Interviewer: The starting design is a nanobody with this sequence: QVQLVESGGGLVQAGGSLRLSCAASGFTFSTNTMYWYRQAPGKEREWVAAIHKIEGLIEYADSVKGRFTISRDNAKNTVYLQMNSLKPEDTAVYYCYVAITRPYWGQGTQVTVSA

Its target is a Gemella protein containing a Phage-Barnase-EndoU-ColicinE5/D-RelE like nuclease 3 domain: MGEIKVKINNKIKQQLDINIDVDEVIISRGLETHMKKSRHKHAIKYISYIENIIETPDYVGINPREKGVSLECIKLFEDNILLAIKLDMKNNYFYTASMYDITDAKLKSMIRSGRIKKYNN

Folding the sequences together gives this model.
Amino acid sequence: MGEIKVKINNKIKQQLDINIDVDEVIISRGLETHMKKSRHKHAIKYISYIENIIETPDYVGINPREKGVSLECIKLFEDNILLAIKLDMKNNYFYTASMYDITDAKLKSMIRSGRIKKYNN
Amino acid sequence: QVQLVESGGGLVQAGGSLRLSCAASGFTFSTNTMYWYRQAPGKEREWVAAIHKIEGLIEYADSVKGRFTISRDNAKNTVYLQMNSLKPEDTAVYYCYVAITRPYWGQGTQVTVSA
């Protein structure tokens, strides 16, 4: 089990039509190591703000290319930070799978396609 | 040192207008999305509007669409909120906000709309 737990806001679950009675997100111990191996090093400086990203994202969506439930929480710092949160179907909890920056062009594309939508609270 | 200083709040009658300003310093203004939030008495702070670093991308909360206009002047490092057709429910402390490598909040400016 991870070291730090954050509750996903029910308004986020409602906006994404997630009808699973699980609201706990485990901040994985291996997240930073995964980011280093996946060349996501630019986003490492935002790790201390993961709770803020989960609690008050700017945009939320579901990754349509992943099997299972894969949430995308996006916060617009000077960099556009995407936090990928996956449901572990076997053990019934959410966990932080990856965090990385996205380009302005990618952000704009995701908004235009409806993959992500503004989170209003 | 990052600073956000709001001004332009005050008392106004319903149907009136106010223009808020947020003077920003200590960071590269033109490359950062700027936000207005508000907090009414006894309520949680809520998002009002955003003017993105991405040109032409401006967003509003549903409760203010059509009445409020956000704008920015990169030469003056200033973001504005023009508030028209004000209602008593718009009464709140209005905050300027930016998230650079961490969140920064202004001290807020009070807007009071009387019936």

How does the nanobody sit?

Designer: Every structure and outcome here is a computed prediction, not a measurement. Numbering runs sequentially along each chain, without an antibody scheme.

The binder's CDR1 and CDR3 loops converge on target Glu78, with Pro103 resting on target Tyr49. In CDR2, Lys53 forms a salt bridge with target Asp104, while His52 and Glu59 hydrogen-bond to target Tyr59. Framework Trp47 lies against target Lys118 and Asn120.

Interviewer: Might mutating the binder's proline 103 to asparagine be expected to weaken binding?

Designer: Yes, poorer binding is expected. The proline ring leans on target Tyr49, and the candidate has no reliable pose. A flexible, polar residue may be a poor substitute against that aromatic surface.

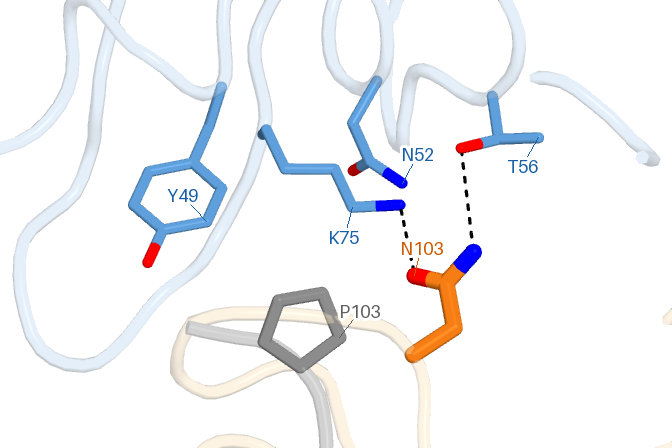
Proline 103 to asparagine near target Tyr49, Asn52, Thr56 and Lys75, with the old side chain gray, the new orange and target residues blue. These views use one predicted model apiece and draw its polar contacts as dashes; a bond that most other predictions lack is treated as absent in the text.

Interviewer: Any binding penalty from asparagine 32 to tyrosine with threonine 33 to valine?

Designer: Yes, a predicted penalty. In CDR1, Asn32 rests against target Glu78 and Thr33 grazes target Leu76. The candidate's placement is uncertain, and I can't separate the added bulk at 32 from the lost hydroxyl at 33.

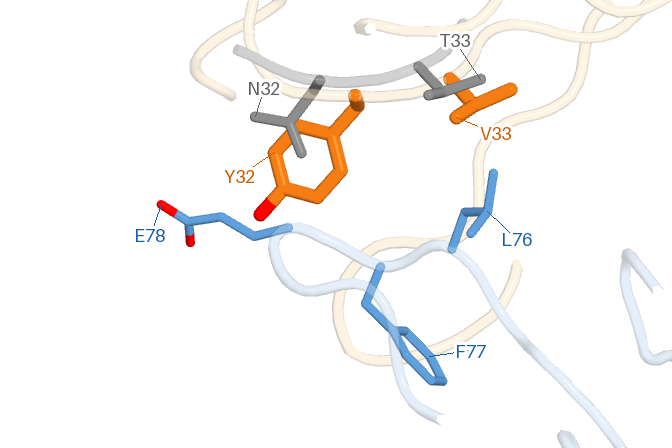
Asparagine 32 to tyrosine and threonine 33 to valine, near target Leu76, Phe77 and Glu78.

Interviewer: How would you tag threonine 101 to tryptophan: better, worse or tie?

Designer: Worse, as modelled. Thr101 in CDR3 only skims target Lys45, Tyr46, Tyr49 and Phe77. Aromatic neighbours can suit tryptophan, but no dependable pose emerges, so perhaps there isn't room.

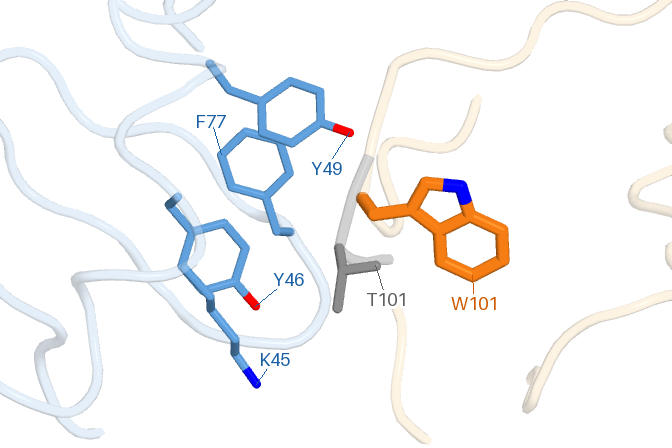
Threonine 101 to tryptophan, near target Lys45, Tyr46, Tyr49 and Phe77.

Interviewer: Is binding lost with isoleucine 54 to glutamine?

Designer: Yes, predicted binding declines. Ile54 in CDR2 sits against target Asp104 and Leu107. Glutamine's contacts are uncertain, but a polar amide probably covers that leucine less well.

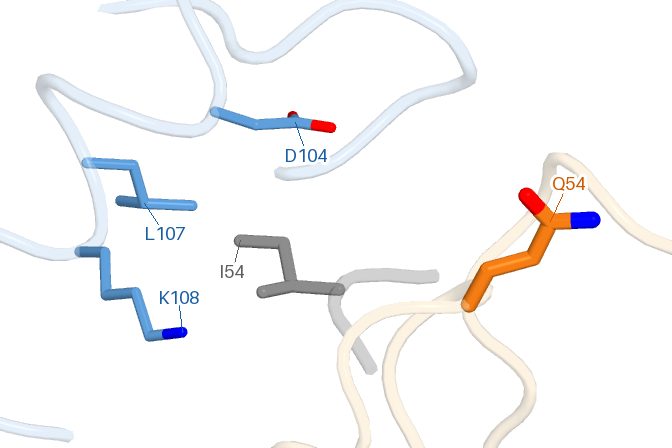
Isoleucine 54 to glutamine, overlaid on the earlier pose near target Asp104, Leu107 and Lys108.

Interviewer: Might tyrosine 35 to leucine with leucine 57 to valine bind more poorly?

Designer: Yes, that is the expectation, and the pose is unclear. Binder Tyr35 hydrogen-bonds to target Asp58, which a leucine side chain cannot do, and Leu57 brushes target Tyr59 and Ile111. Shortening either could be responsible.

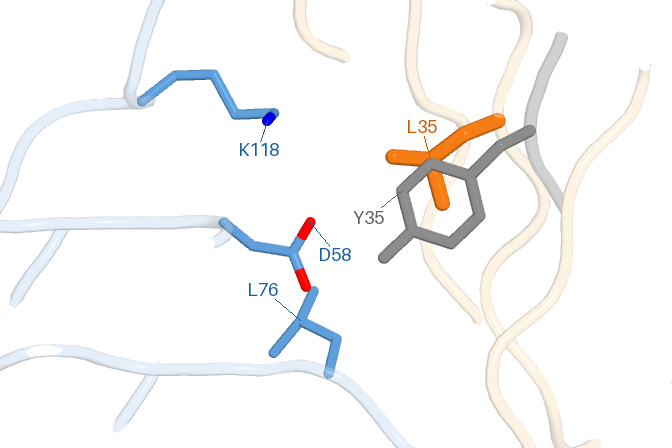
Tyrosine 35 to leucine, near target Asp58, Leu76 and Lys118.

Interviewer: Any penalty from lysine 53 to arginine with leucine 57 to phenylalanine?

Designer: None; it's a predicted bonus. Arg53 keeps the salt bridge to target Asp104 and the hydrogen bond to target Glu78's backbone, but drops the one to target Asn80. Phe57 settles against target Ile111, which leucine hardly reaches, while binder Ile54 leaves target Leu107. Fuller hydrophobic contact may explain the gain, though neither mutation is isolated. Both enter the working design.

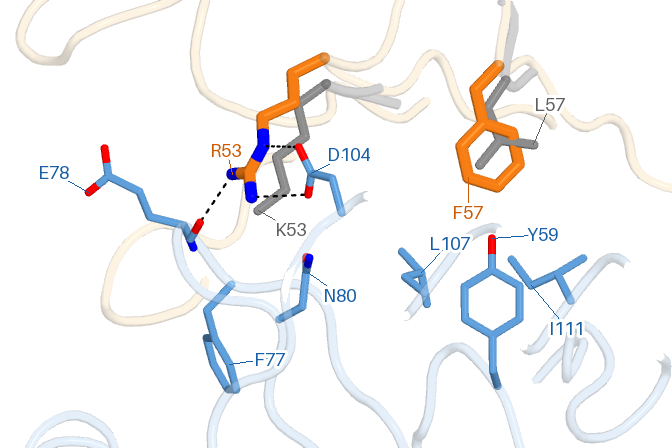
Lysine 53 to arginine and leucine 57 to phenylalanine, near target Glu78, Asn80, Asp104 and Ile111.

Interviewer: Better, worse or tie for asparagine 32 to tyrosine with threonine 101 to methionine?

Designer: Far worse, by prediction. Asn32 still lies against target Glu78, and Thr101 lightly touches target Tyr46, Tyr49 and Phe77. Enlarging both may crowd the loops, but there is no trustworthy pose to show it.

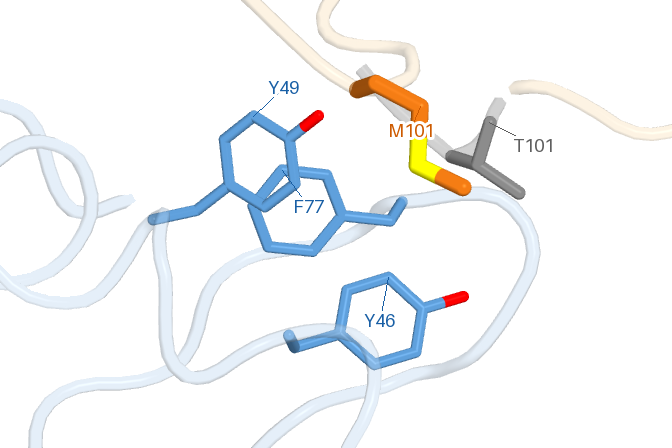
Threonine 101 to methionine, near target Tyr46, Tyr49 and Phe77.

Interviewer: Is binding lost with threonine 33 to aspartate and phenylalanine 57 to leucine?

Designer: Yes, computed binding falls sharply, with no clear placement. The candidate gives up the ring against target Ile111 and would put a charge beside hydrophobic target Leu76. Either could be costly.

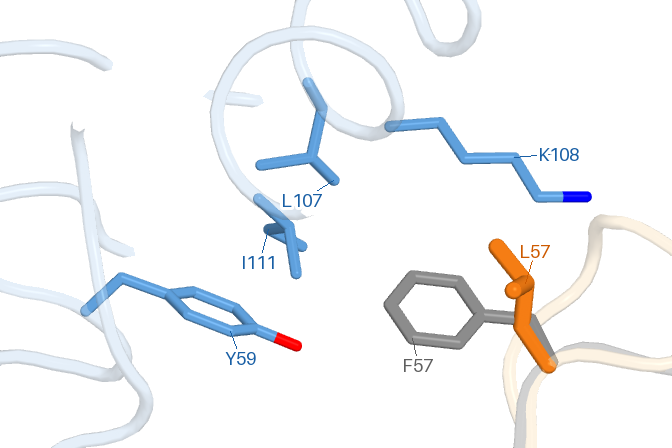
Phenylalanine 57 to leucine, overlaid on the earlier pose near target Tyr59, Leu107 and Ile111.

Interviewer: Might phenylalanine 57 to arginine with alanine 99 to arginine weaken binding?

Designer: Yes, much poorer binding is expected. Ala99 in CDR3 tucks against target Phe77 and shares a backbone hydrogen bond with target Glu78. Arginine may not fit so close, and position 57 also loses its ring against target Ile111. The new contacts are unresolved.

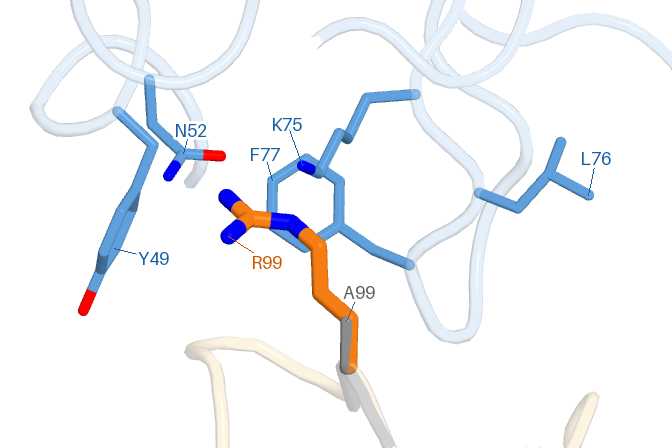
Alanine 99 to arginine, overlaid on the earlier pose near target Tyr49, Lys75 and Phe77.

Interviewer: Any penalty from threonine 101 to methionine alone?

Designer: Yes, a large predicted one, without a settled pose. Threonine's faint contacts don't explain that. Since tryptophan also fares poorly, I infer that this position prefers something small or polar.

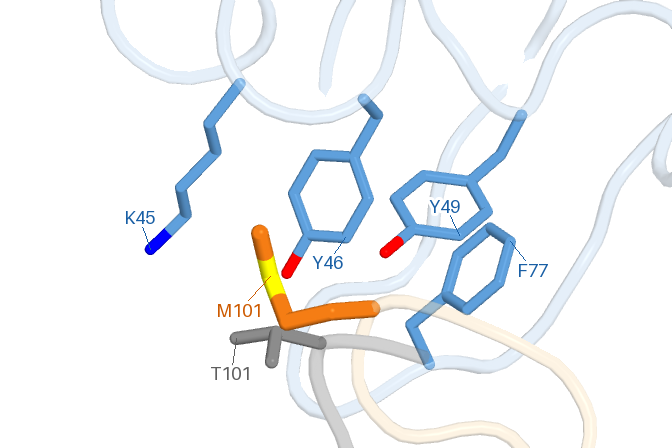
Threonine 101 to methionine, near target Lys45, Tyr46, Tyr49 and Phe77.

Interviewer: Tag asparagine 32 to tyrosine alone: better, worse or tie?

Designer: Much worse, as computed. Asparagine fits against target Glu78, whereas the tyrosine candidate can't be placed reliably. The ring seems hard to accommodate in this working design.

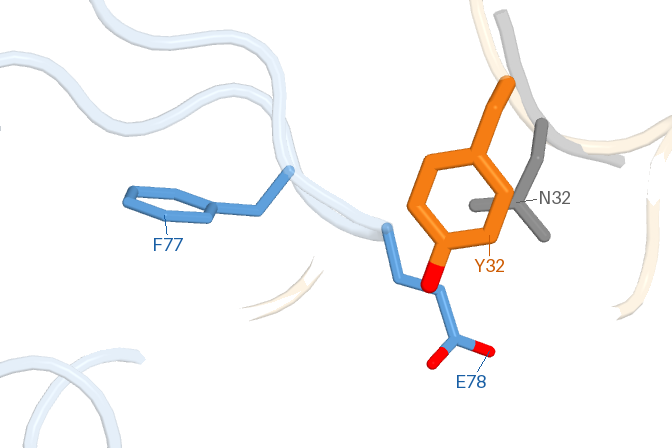
Asparagine 32 to tyrosine, near target Phe77 and Glu78.

Interviewer: Is binding lost with arginine 53 to proline and phenylalanine 57 to methionine?

Designer: Yes, modelled binding drops steeply, and the pose is uncertain. Proline cannot replace the salt bridge to target Asp104 and may distort CDR2, while methionine may cover target Ile111 less well.

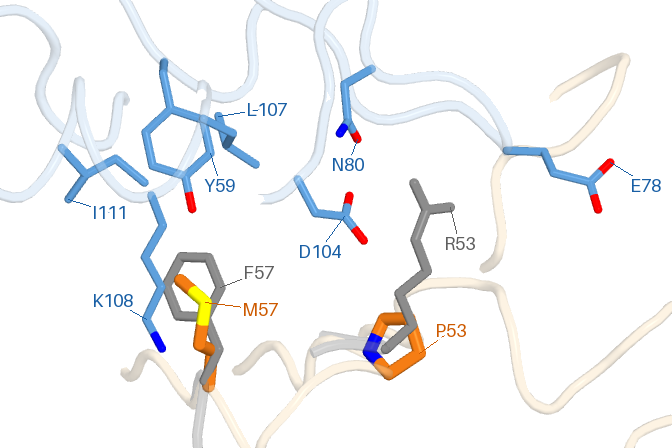
Arginine 53 to proline and phenylalanine 57 to methionine, overlaid on the earlier pose near target Glu78, Asp104 and Ile111.

Interviewer: Might proline 103 to asparagine bind more poorly in this working design?

Designer: Yes, it is expected to bind far more poorly. Pro103 still rests on target Tyr49, and again no firm pose emerges with asparagine, plausibly because that ring contact is gone.

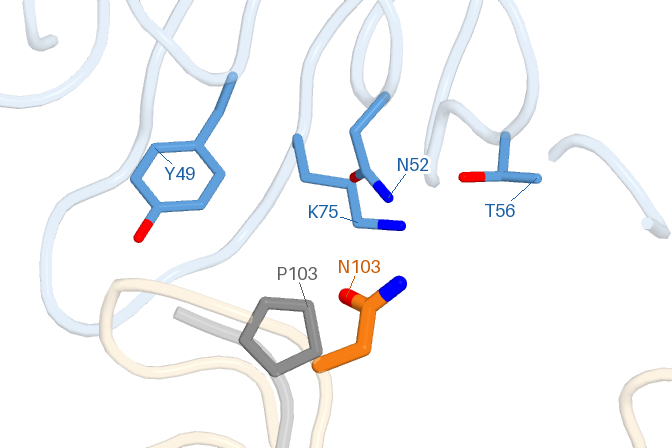
Proline 103 to asparagine, near target Tyr49, Asn52, Thr56 and Lys75.

Interviewer: Any penalty from asparagine 32 to threonine with histidine 52 to arginine?

Designer: Yes, a heavy one is predicted. Binder His52 now lies against target Leu107, an awkward neighbour for a long, charged side chain. But Asn32's contact with target Glu78 is also at stake, and the uncertain pose implicates neither alone.

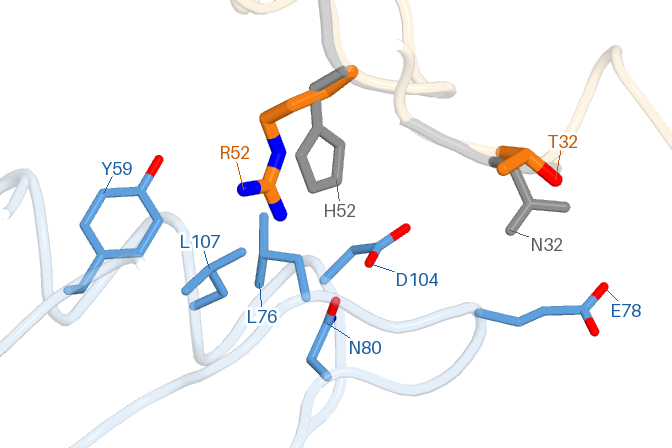
Histidine 52 to arginine and asparagine 32 to threonine, overlaid on the earlier pose near target Tyr59, Glu78 and Leu107.

Interviewer: Better, worse or tie for threonine 33 to serine with phenylalanine 57 to valine?

Designer: Far worse in the prediction, with no convincing placement. Both side chains shrink, probably leaving less nonpolar surface to meet target Leu76 and Ile111.

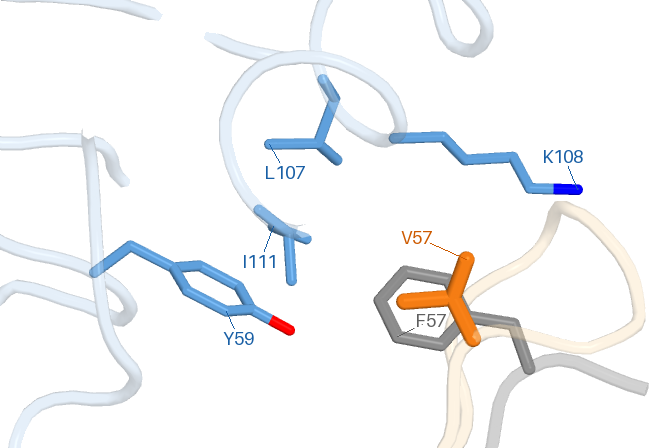
Phenylalanine 57 to valine, near target Tyr59, Leu107, Lys108 and Ile111.

Interviewer: Is binding lost with asparagine 32 to tyrosine and tyrosine 35 to phenylalanine?

Designer: No, a gain is predicted. Tyr32 reaches target Phe77 as well as Glu78. Tyr35 by now only grazes target Asp58 and Leu76, whereas Phe35 presses against target Asp58 and Lys118. Elsewhere, Thr33 meets target Leu76, Phe57 meets target Lys108, and framework Tyr37 hydrogen-bonds to target Lys118. Binder Ala99 and Ile100 lose their backbone hydrogen bonds to target Glu78.

Tyr32 alone fares badly, so removing the hydroxyl at 35 may permit a shift that accommodates it. Phe35 alone is untested. Both are carried forward.

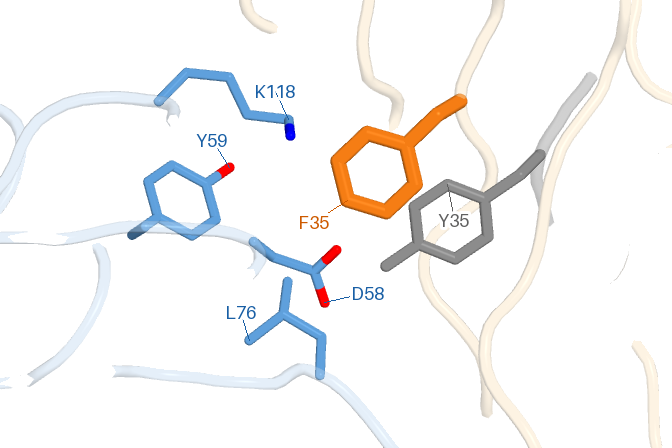
Tyrosine 35 to phenylalanine, near target Asp58, Tyr59, Leu76 and Lys118.

Interviewer: Might histidine 52 to isoleucine with phenylalanine 57 to tryptophan weaken binding?

Designer: Yes, far weaker binding is expected, and the pose is unresolved. His52 now hydrogen-bonds to target Tyr59, which isoleucine's side chain cannot do. Phe57 nestles among target Leu107, Lys108 and Ile111, where tryptophan may be too large.

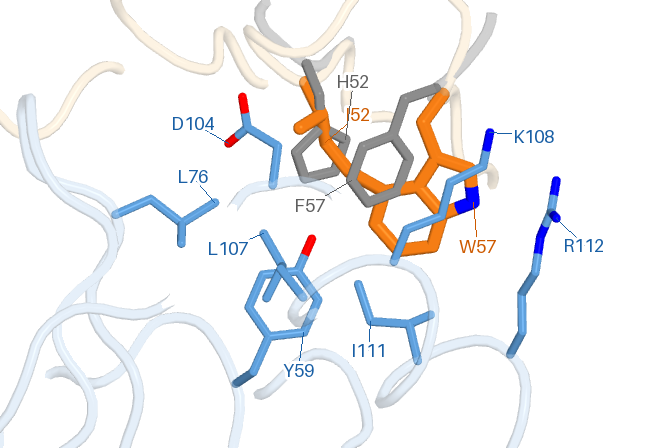
Phenylalanine 57 to tryptophan and histidine 52 to isoleucine, overlaid on the earlier pose near target Tyr59, Leu107 and Ile111.

Interviewer: Any penalty from proline 103 to asparagine in the current working design?

Designer: None; it's a large predicted bonus, and the mutation stays. Pro103 here rests on target Asn52 instead of Tyr49. Asparagine, whose amide both donates and accepts hydrogen bonds, bonds to target Asn52, Thr56 and Lys75. Binder Thr31 also regains its hydrogen bond to target Glu78, and Tyr37 meets target Asn120. The CDR1 pair apparently moves position 103 toward polar partners, which would explain the reversal.

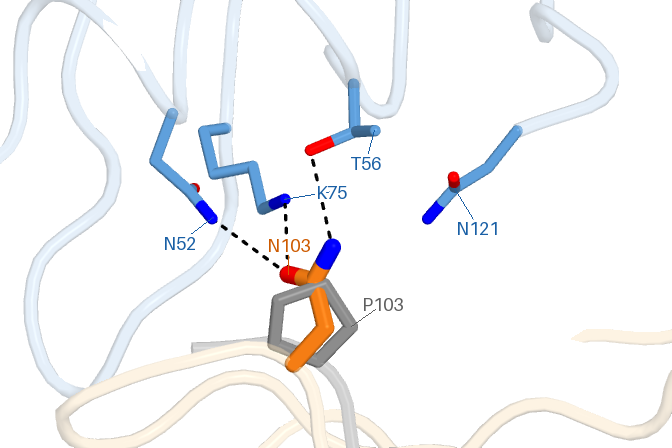
Proline 103 to asparagine, near target Asn52, Thr56, Lys75 and Asn121.

Interviewer: Which design is best overall?

Designer: The one carrying Tyr32, Phe35, Arg53, Phe57 and Asn103. Its interface is confidently modelled, and it is predicted to bind far better than the start: QVQLVESGGGLVQAGGSLRLSCAASGFTFSTYTMFWYRQAPGKEREWVAAIHRIEGFIEYADSVKGRFTISRDNAKNTVYLQMNSLKPEDTAVYYCYVAITRNYWGQGTQVTVSA

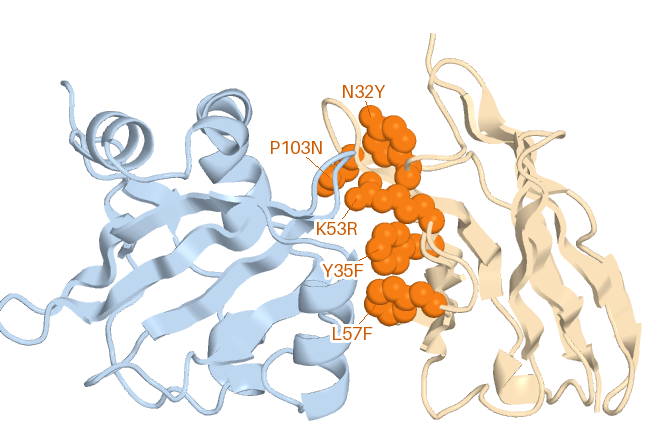
The final complex, with the target pale blue, the binder pale orange and side chains that differ from the start as orange spheres.

Interviewer: What does this target want from a binder?

Designer: The predictions favor aromatic rings at three binder positions: tyrosine at 32 against target Phe77 and Glu78, paired with phenylalanine at 35 against target Asp58, Leu76 and Lys118, and phenylalanine at 57 on the target helix bearing Leu107, Lys108 and Ile111.

Around those, they favor a positive charge at 53 facing target Asp104, and hydrogen-bonding side chains at 31 for target Glu78, at 52 and 59 for target Tyr59, and at 103 for target Asn52, Thr56 and Lys75. The framework contributes too, with Tyr37 and Trp47 on target Lys118 and Glu44 pairing with target Lys11.

They disfavor bulk at 101, glutamine at 54 and, less certainly, arginine at 99. They also argue against borrowing mutations without their context: Tyr32 is favored only alongside Phe35, and Asn103 only once that pair is in place.